# Mutations in a nanobody modelled against a thiamine-binding protein domain-containing protein

Target sequence: MRLRVEFTTEPFDLDEAPPHALVAREVIEGAELDAVDVGPFGNTVEGGADSVLTAVDALLRKALDAGATRVSLQVNVIGEEEGG

Starting nanobody (VHH) sequence: QVQLVESGGGSVQAGGSLRLSCAASGRTSSIKDVAWFRQAPGKERENVAVILLSLGIKYYAESVKGRFTISRDNAKNTVYLQMNSLKPEDTAVYYCAAFAGSGLTKRIRESQEYWGQGTQVTVSS

Backbone model:
Amino acid sequence: MRLRVEFTTEPFDLDEAPPHALVAREVIEGAELDAVDVGPFGNTVEGGADSVLTAVDALLRKALDAGATRVSLQVNVIGEEEGG
Amino acid sequence: QVQLVESGGGSVQAGGSLRLSCAASGRTSSIKDVAWFRQAPGKERENVAVILLSLGIKYYAESVKGRFTISRDNAKNTVYLQMNSLKPEDTAVYYCAAFAGSGLTKRIRESQEYWGQGTQVTVSS
């Protein structure tokens, strides 16, 4: 099972990234994921379910510890088609 | 590729209202976030508002909070900026920008940026 997670951490700052956003980015860039798409307002990660869920656990813990008061995320199943 | 077209700019008196539109075409399903920026003469371009499309989250610059509203058409290909209680300081070229996910296989990537041509907003006192 492959997953895609789209997420952002709040409070949001349009002028510069807050510490919790930087920490979350460090987590996902360091994780063993198939794809990491870093945007100015939100991030997207893709990979096998175990790797993605492990990265999500770490980003939640570290972002909240770094001052996030809300983390919003959406998880989608994106790629496991049975061969027949 | 994503193409963006702004419309709705013009001239108004202070205290007036305008509604900007940003119509998207092409690979619109790849768009993650849409933002409005503005640039006044002699100033750096600044972010005014953003909508994160899949999460439905909206953010505003402090200078426009309470006066501007970013929203999305139910058709999902157009984003609006409703600008109320306009001030001369809001005079600028307004740009919409879209930030889209990459389809490439490289592991870590920056979102792809697409920009409209800009629309002039002039607020006279």

The target was a thiamine-binding protein domain-containing protein. In the starting complex, the binder's CDR3 paired backbone to backbone with the target strand V36–V38. Side chains from all three CDRs surrounded target F41 in the following loop, while binder L55 lay across target F7, T8 and S72–Q74.

All structures, and every gain, loss or lack of change described here, were computed rather than measured. Numbering runs sequentially along each chain and follows no antibody scheme.

## Trial 1: S54V/F99Y

S54V/F99Y ranked better than the starting nanobody and became the working design. In CDR2, S54 had hydrogen-bonded to target E6, whereas valine rested against E6 and Q74. In CDR3, tyrosine preserved the phenylalanine's contacts with target P40 and F41. The added packing at position 54 may have helped, but neither mutation was tested alone.

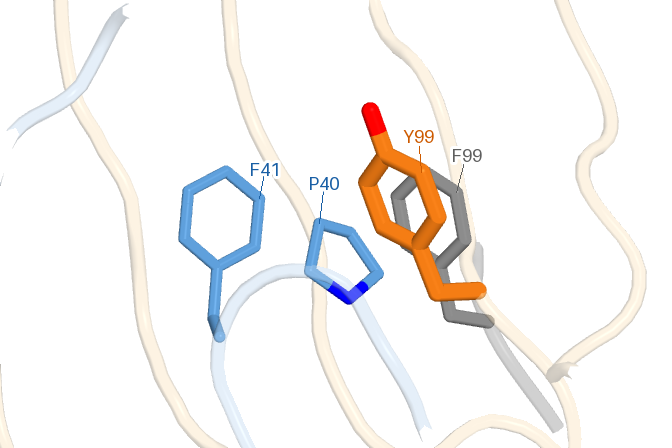
F99Y, with the old side chain in gray, the new one in orange, and target P40 and F41 in blue. Throughout, dashed lines are the polar contacts of just the one model drawn; some don't hold up in repeat predictions, and the text doesn't count them.

## Trial 2: R107G/S111G

Predicted affinity was lower with R107G/S111G, and this CDR3 pair was dropped. G107 made backbone hydrogen bonds with target D34 and V36, which arginine had only grazed. G111, however, lost serine's bonds to target D37 and V38. The flexibility of glycine may have loosened the strand pairing.

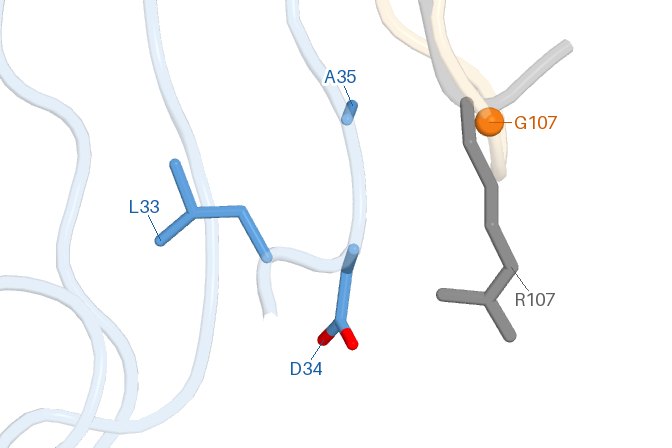
R107G beside target L33, D34 and A35.

## Trial 3: Y59F/R109M

Y59F/R109M ranked about level with the working design and was not kept. Without its hydroxyl, CDR2 residue 59 lost a hydrogen bond to the target F12 backbone and lay against E10 and F12 instead of F12 and L14. In CDR3, M109 retained the pairing with target V36 and V38, which used only main-chain atoms.

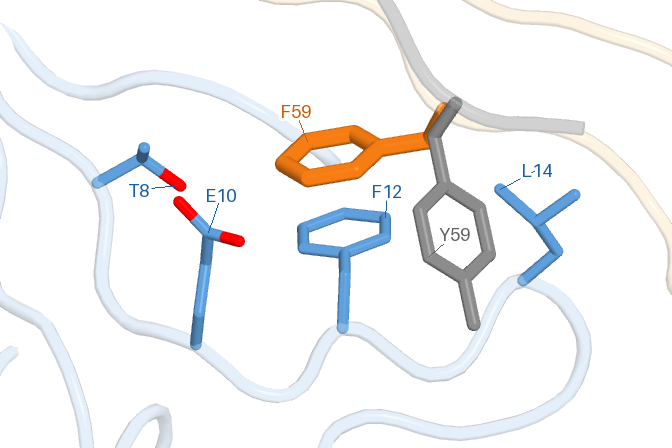
Y59F with target T8, E10, F12 and L14.

## Trial 4: L52Y/L55E/A100D/R109W

L52Y/L55E/A100D/R109W greatly underperformed in silico and was discarded. Beforehand, L52 had contacted target T8, F12 and F41, L55 had bridged two target strands, A100 had brushed target D37, and R109 had joined the strand pairing. The variant could not be placed reliably, so its contacts offered no explanation. New carboxylates near an acidic surface and bulkier rings were both possible liabilities.

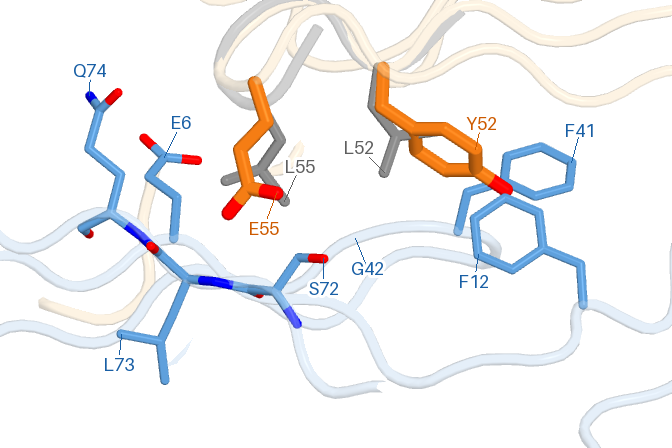
L55E and L52Y, superimposed on the earlier design's pose, near target E6, F12, F41, G42 and S72–Q74.

## Trial 5: A35R/Y59V

A35R/Y59V left predicted affinity essentially unchanged and was not adopted. Binder residue 35 in CDR1 still met target F41, and V59 still met target F12 and L14, though without tyrosine's hydrogen bond. The binder shifted: its K32 salt bridge moved from target D37 to E6, and its Y99 left target F41 and bonded to D37. These gains and losses may have cancelled.

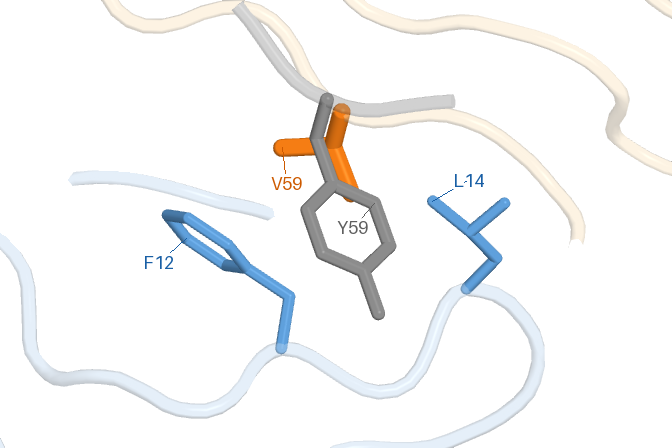
Y59V next to target F12 and L14.

## Trial 6: S111A

S111A ranked much like the working design, which stayed in place. Alanine gave up serine's side-chain hydrogen bonds to target D37 and V38 but held the backbone pairing with V38. Elsewhere, binder R107 gained bonds to the target backbone at E29 and A31, and binder S102 lost its bond to target D37. The hydroxyl at 111 thus appeared dispensable.

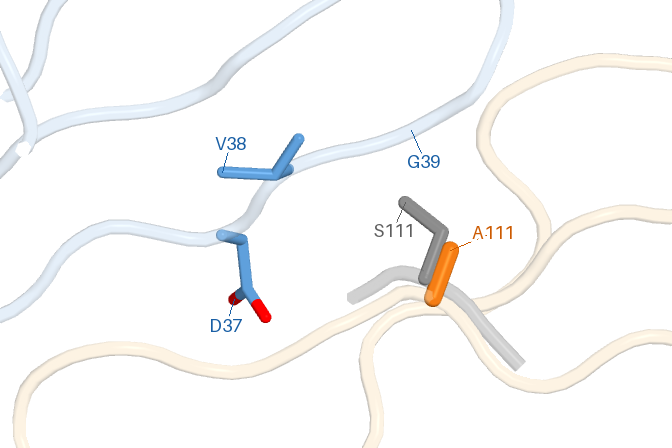
S111A alongside target D37, V38 and G39.

## Trial 7: L55N/S111Q

With L55N/S111Q, predicted affinity was far lower, and the pair was rejected. Where leucine had covered target F7, T8 and S72–Q74, asparagine scarcely reached Q74. Q111 kept the backbone pairing with target V38 and reached G39 and G42, but both it and binder K32 lost their bonds to target D37. Loss of nonpolar packing at 55 was a plausible cause, though not an isolated one.

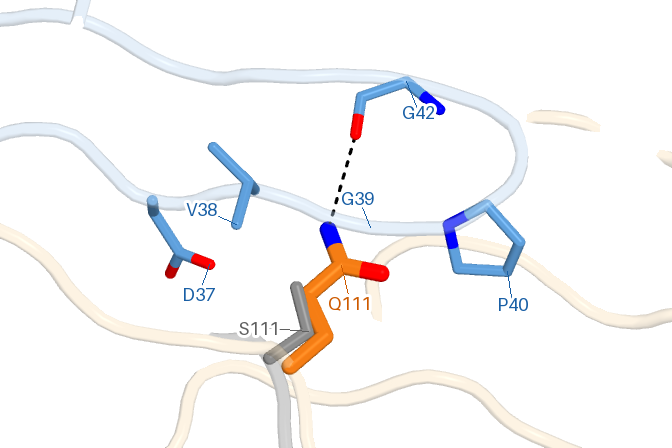
S111Q with target D37–P40 and G42.

## Trial 8: G101L

G101L outperformed the working design in silico and was carried forward. This CDR3 glycine had made only marginal contact with target D37, whereas leucine settled against D37 and T44. Binder K32 moved from those residues to target E6 and the G42 backbone. The gain belonged to this single mutation, probably because leucine covered surface that glycine could not reach.

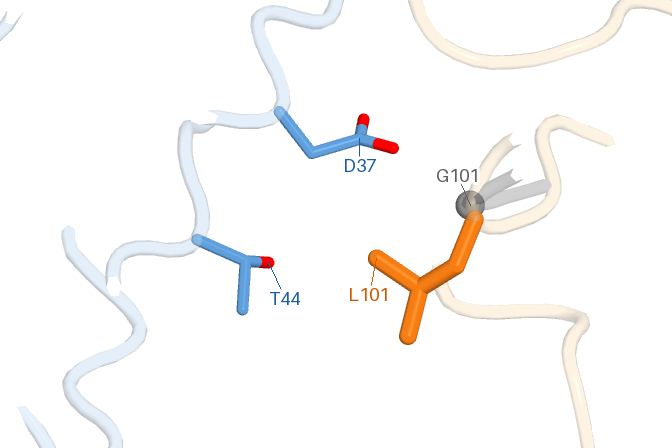
G101L beside target D37 and T44.

## Trial 9: K32H/L55Y/R107K/S111I

K32H/L55Y/R107K/S111I ranked far worse and was set aside. The original residues had supplied the salt bridge to target E6 (K32), packing across two strands (L55), and hydrogen bonds between target E29 and V38 (R107 and S111). No dependable binding mode emerged for the variant, so the loss could not be traced to any one contact.

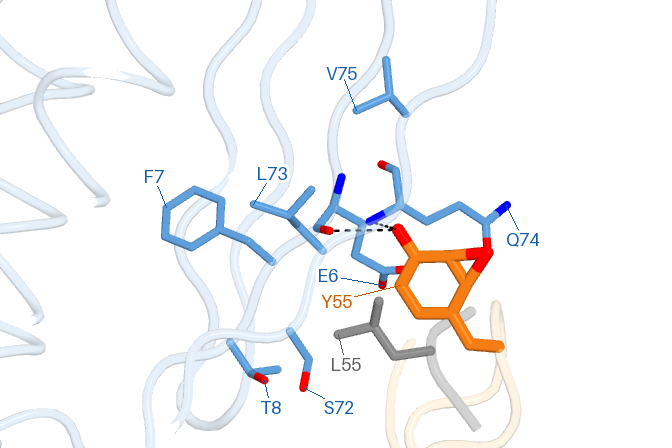
L55Y with target E6–T8 and S72–V75.

## Trial 10: L55F/S111G

L55F/S111G underperformed in silico and was not retained. Phenylalanine covered most of leucine's patch but missed target Q74. G111 again lost the hydrogen bonds to target D37 and V38. Since alanine had preserved the backbone pairing, glycine's flexibility was a likely contributor, although the larger ring at 55 may also have mattered.

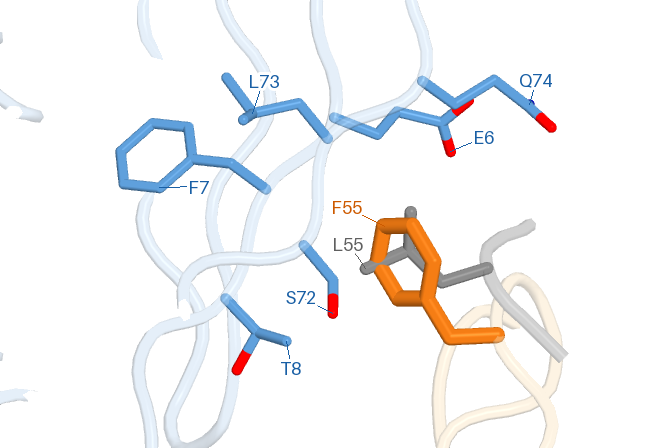
L55F against target E6–T8 and S72–Q74.

## Trial 11: R107I/S111N

Predicted affinity held roughly steady with R107I/S111N, and neither mutation was kept. Isoleucine lost arginine's hydrogen bonds to the target backbone at E29, A31 and L33, while asparagine lost serine's bonds to target D37. Their main chains still paired with target V36 and V38, respectively, suggesting that this pairing mattered more than the side-chain bonds.

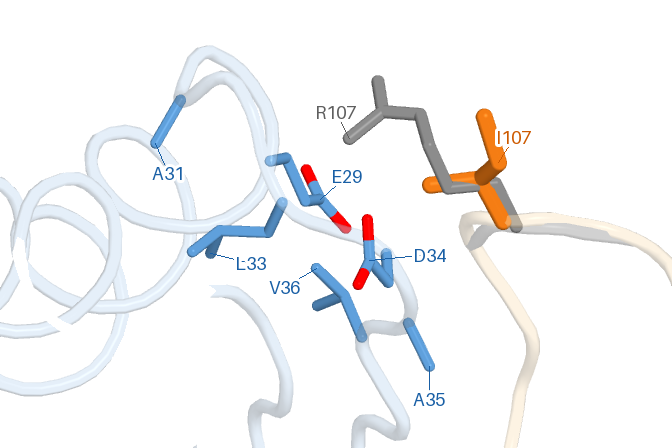
R107I near target E29, A31 and L33–V36.

## Trial 12: K32R

K32R made no appreciable difference to the ranking, so lysine remained. This CDR1 residue switched its salt bridge from target E6 to D37, kept its bond to the G42 backbone and added contacts with N43 and T44. Exchanging one acidic partner for another appeared to be an even trade.

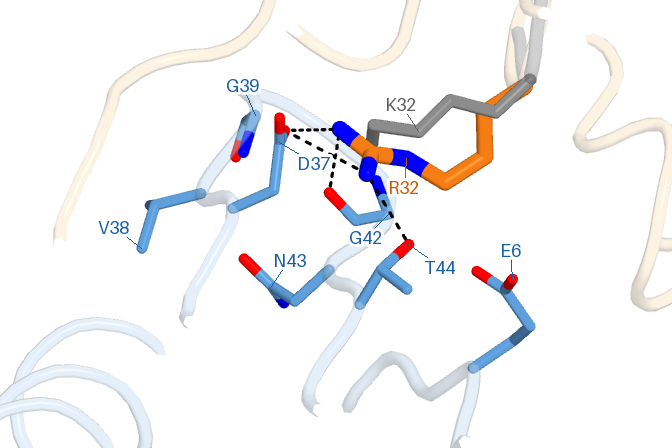
K32R among target E6, D37–G39 and G42–T44.

## Trial 13: K32R/I57L/I108V/E110I

K32R/I57L/I108V/E110I had higher predicted affinity and became the working design. Here R32 kept the salt bridge to target E6 and also lay against it, despite the nearby positive charge of target R4. V108 contacted target E29 and V36 as isoleucine had, and binder positions 57 and 110 stayed peripheral. Binder N47, in the framework, gained a bond to the target L14 backbone, and binder V50 reached target F12. The contacts did not single out a responsible mutation.

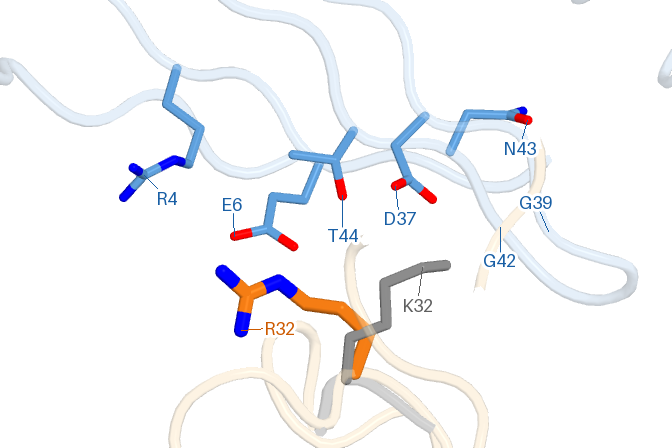
K32R with target R4, E6, D37, G39 and G42–T44.

## Trial 14: Y99V/S102K

Y99V/S102K ranked far worse than the working design and was dropped. Valine still touched target P40 and F41, but K102 had no stable contact where serine had made a backbone hydrogen bond to target D37. Binder R32 also lost its salt bridge to target E6. Either the missing ring or the longer side chain at 102 could have unsettled CDR3.

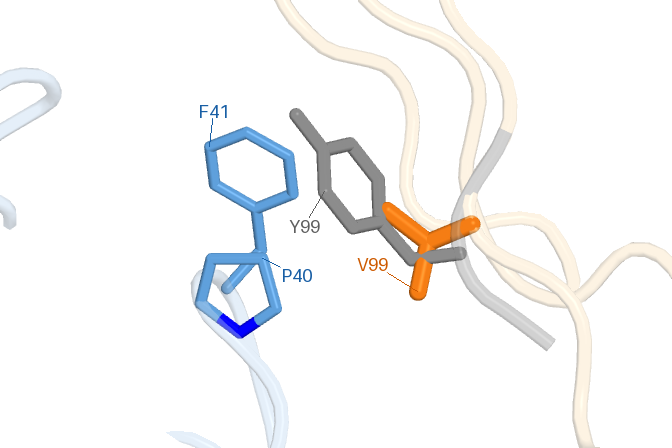
Y99V beside target P40 and F41.

## Trial 15: L52R/L104G

For L52R/L104G, predicted affinity was lower, and the working design stood. L52 had rested on target T8, and arginine added hydrogen bonds to F7 and T8 and contacts with F41 and G42. Binder L55, however, lost its contact with target T8. Position 104 had no lasting target contact in either form. The cost of burying a charge, or a looser CDR3, may have outweighed the new bonds.

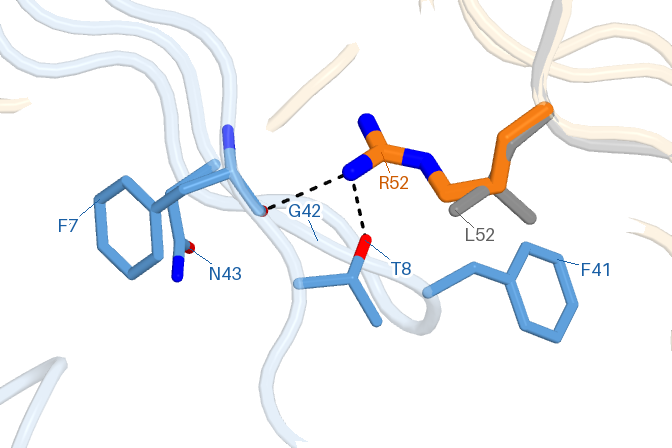
L52R with target F7, T8 and F41–N43.

## Trial 16: S102V

S102V alone underperformed by a wide margin in silico and was rejected. Valine made no persistent target contact, and the backbone hydrogen bonds from binder positions 102 and 111 to target D37 both disappeared. Because the bond from 102 had been lost without penalty in trial 6, a likelier explanation was that a small polar residue supported the loop's shape. That would also fit the result with S102K.

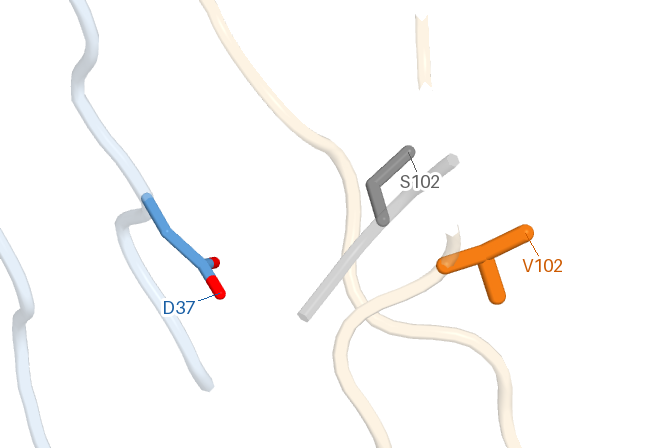
S102V next to target D37.

## Trial 17: V54A/R107F

V54A/R107F ranked worse and was not carried forward. Alanine stayed against target E6 but exchanged packing on Q74 for a backbone hydrogen bond. Phenylalanine lost arginine's bonds to target E29 and A31 and, unlike the tolerated isoleucine, the backbone pairing with V36. Binder R32 also moved from target E6 to D37. Disrupted pairing and reduced packing may both have contributed.

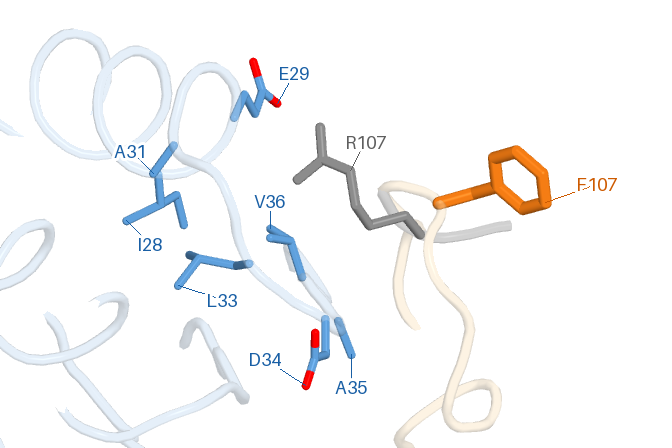
R107F near target I28, E29, A31 and L33–V36.

## The resulting design: K32R/S54V/I57L/F99Y/G101L/I108V/E110I

The best design combined the mutations of trials 1, 8 and 13. It ranked far better than the starting nanobody, and its interface was predicted with confidence.

Final sequence: QVQLVESGGGSVQAGGSLRLSCAASGRTSSIRDVAWFRQAPGKERENVAVILLVLGLKYYAESVKGRFTISRDNAKNTVYLQMNSLKPEDTAVYYCAAYALSGLTKRVRISQEYWGQGTQVTVSS

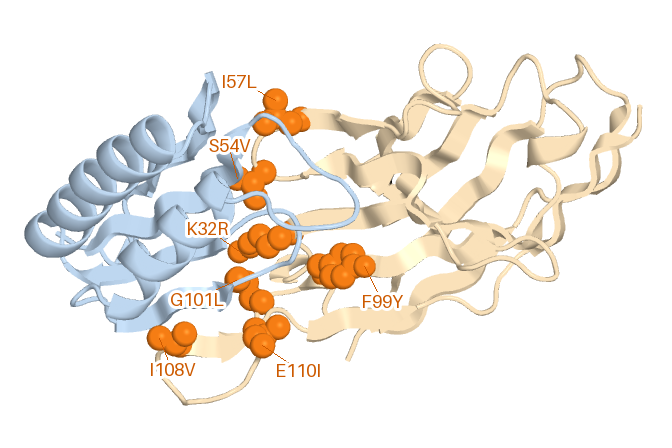
The final complex, with the target in pale blue, the binder in pale orange, and side chains that differ from the start as orange spheres.

## What the predictions favored

The predictions favored a CDR3 whose backbone paired with target V36 and V38 through binder positions 107, 109 and 111. Side chains there could vary: I107, M109, A111 and N111 all appeared in neutral variants that kept the pairing. Single mutations gave the clearest preferences, for leucine over glycine at 101, covering target D37 and T44, and for serine over valine at 102.

Around this strand, the best design placed binder Y99 on target P40 and F41, nonpolar V50, L52, V54 and L55 on the neighboring strands and loops, and a positive residue at 32 beside target E6. Every variant that replaced L55 ranked worse, although each carried other mutations. With the same caveat, the results argued against glycine at 111, phenylalanine at 107, lysine at 102, and arginine or tyrosine at 52. Extra hydrogen bonds did not reliably raise predicted affinity, and the models instead favored added nonpolar packing that left the backbone pairing intact.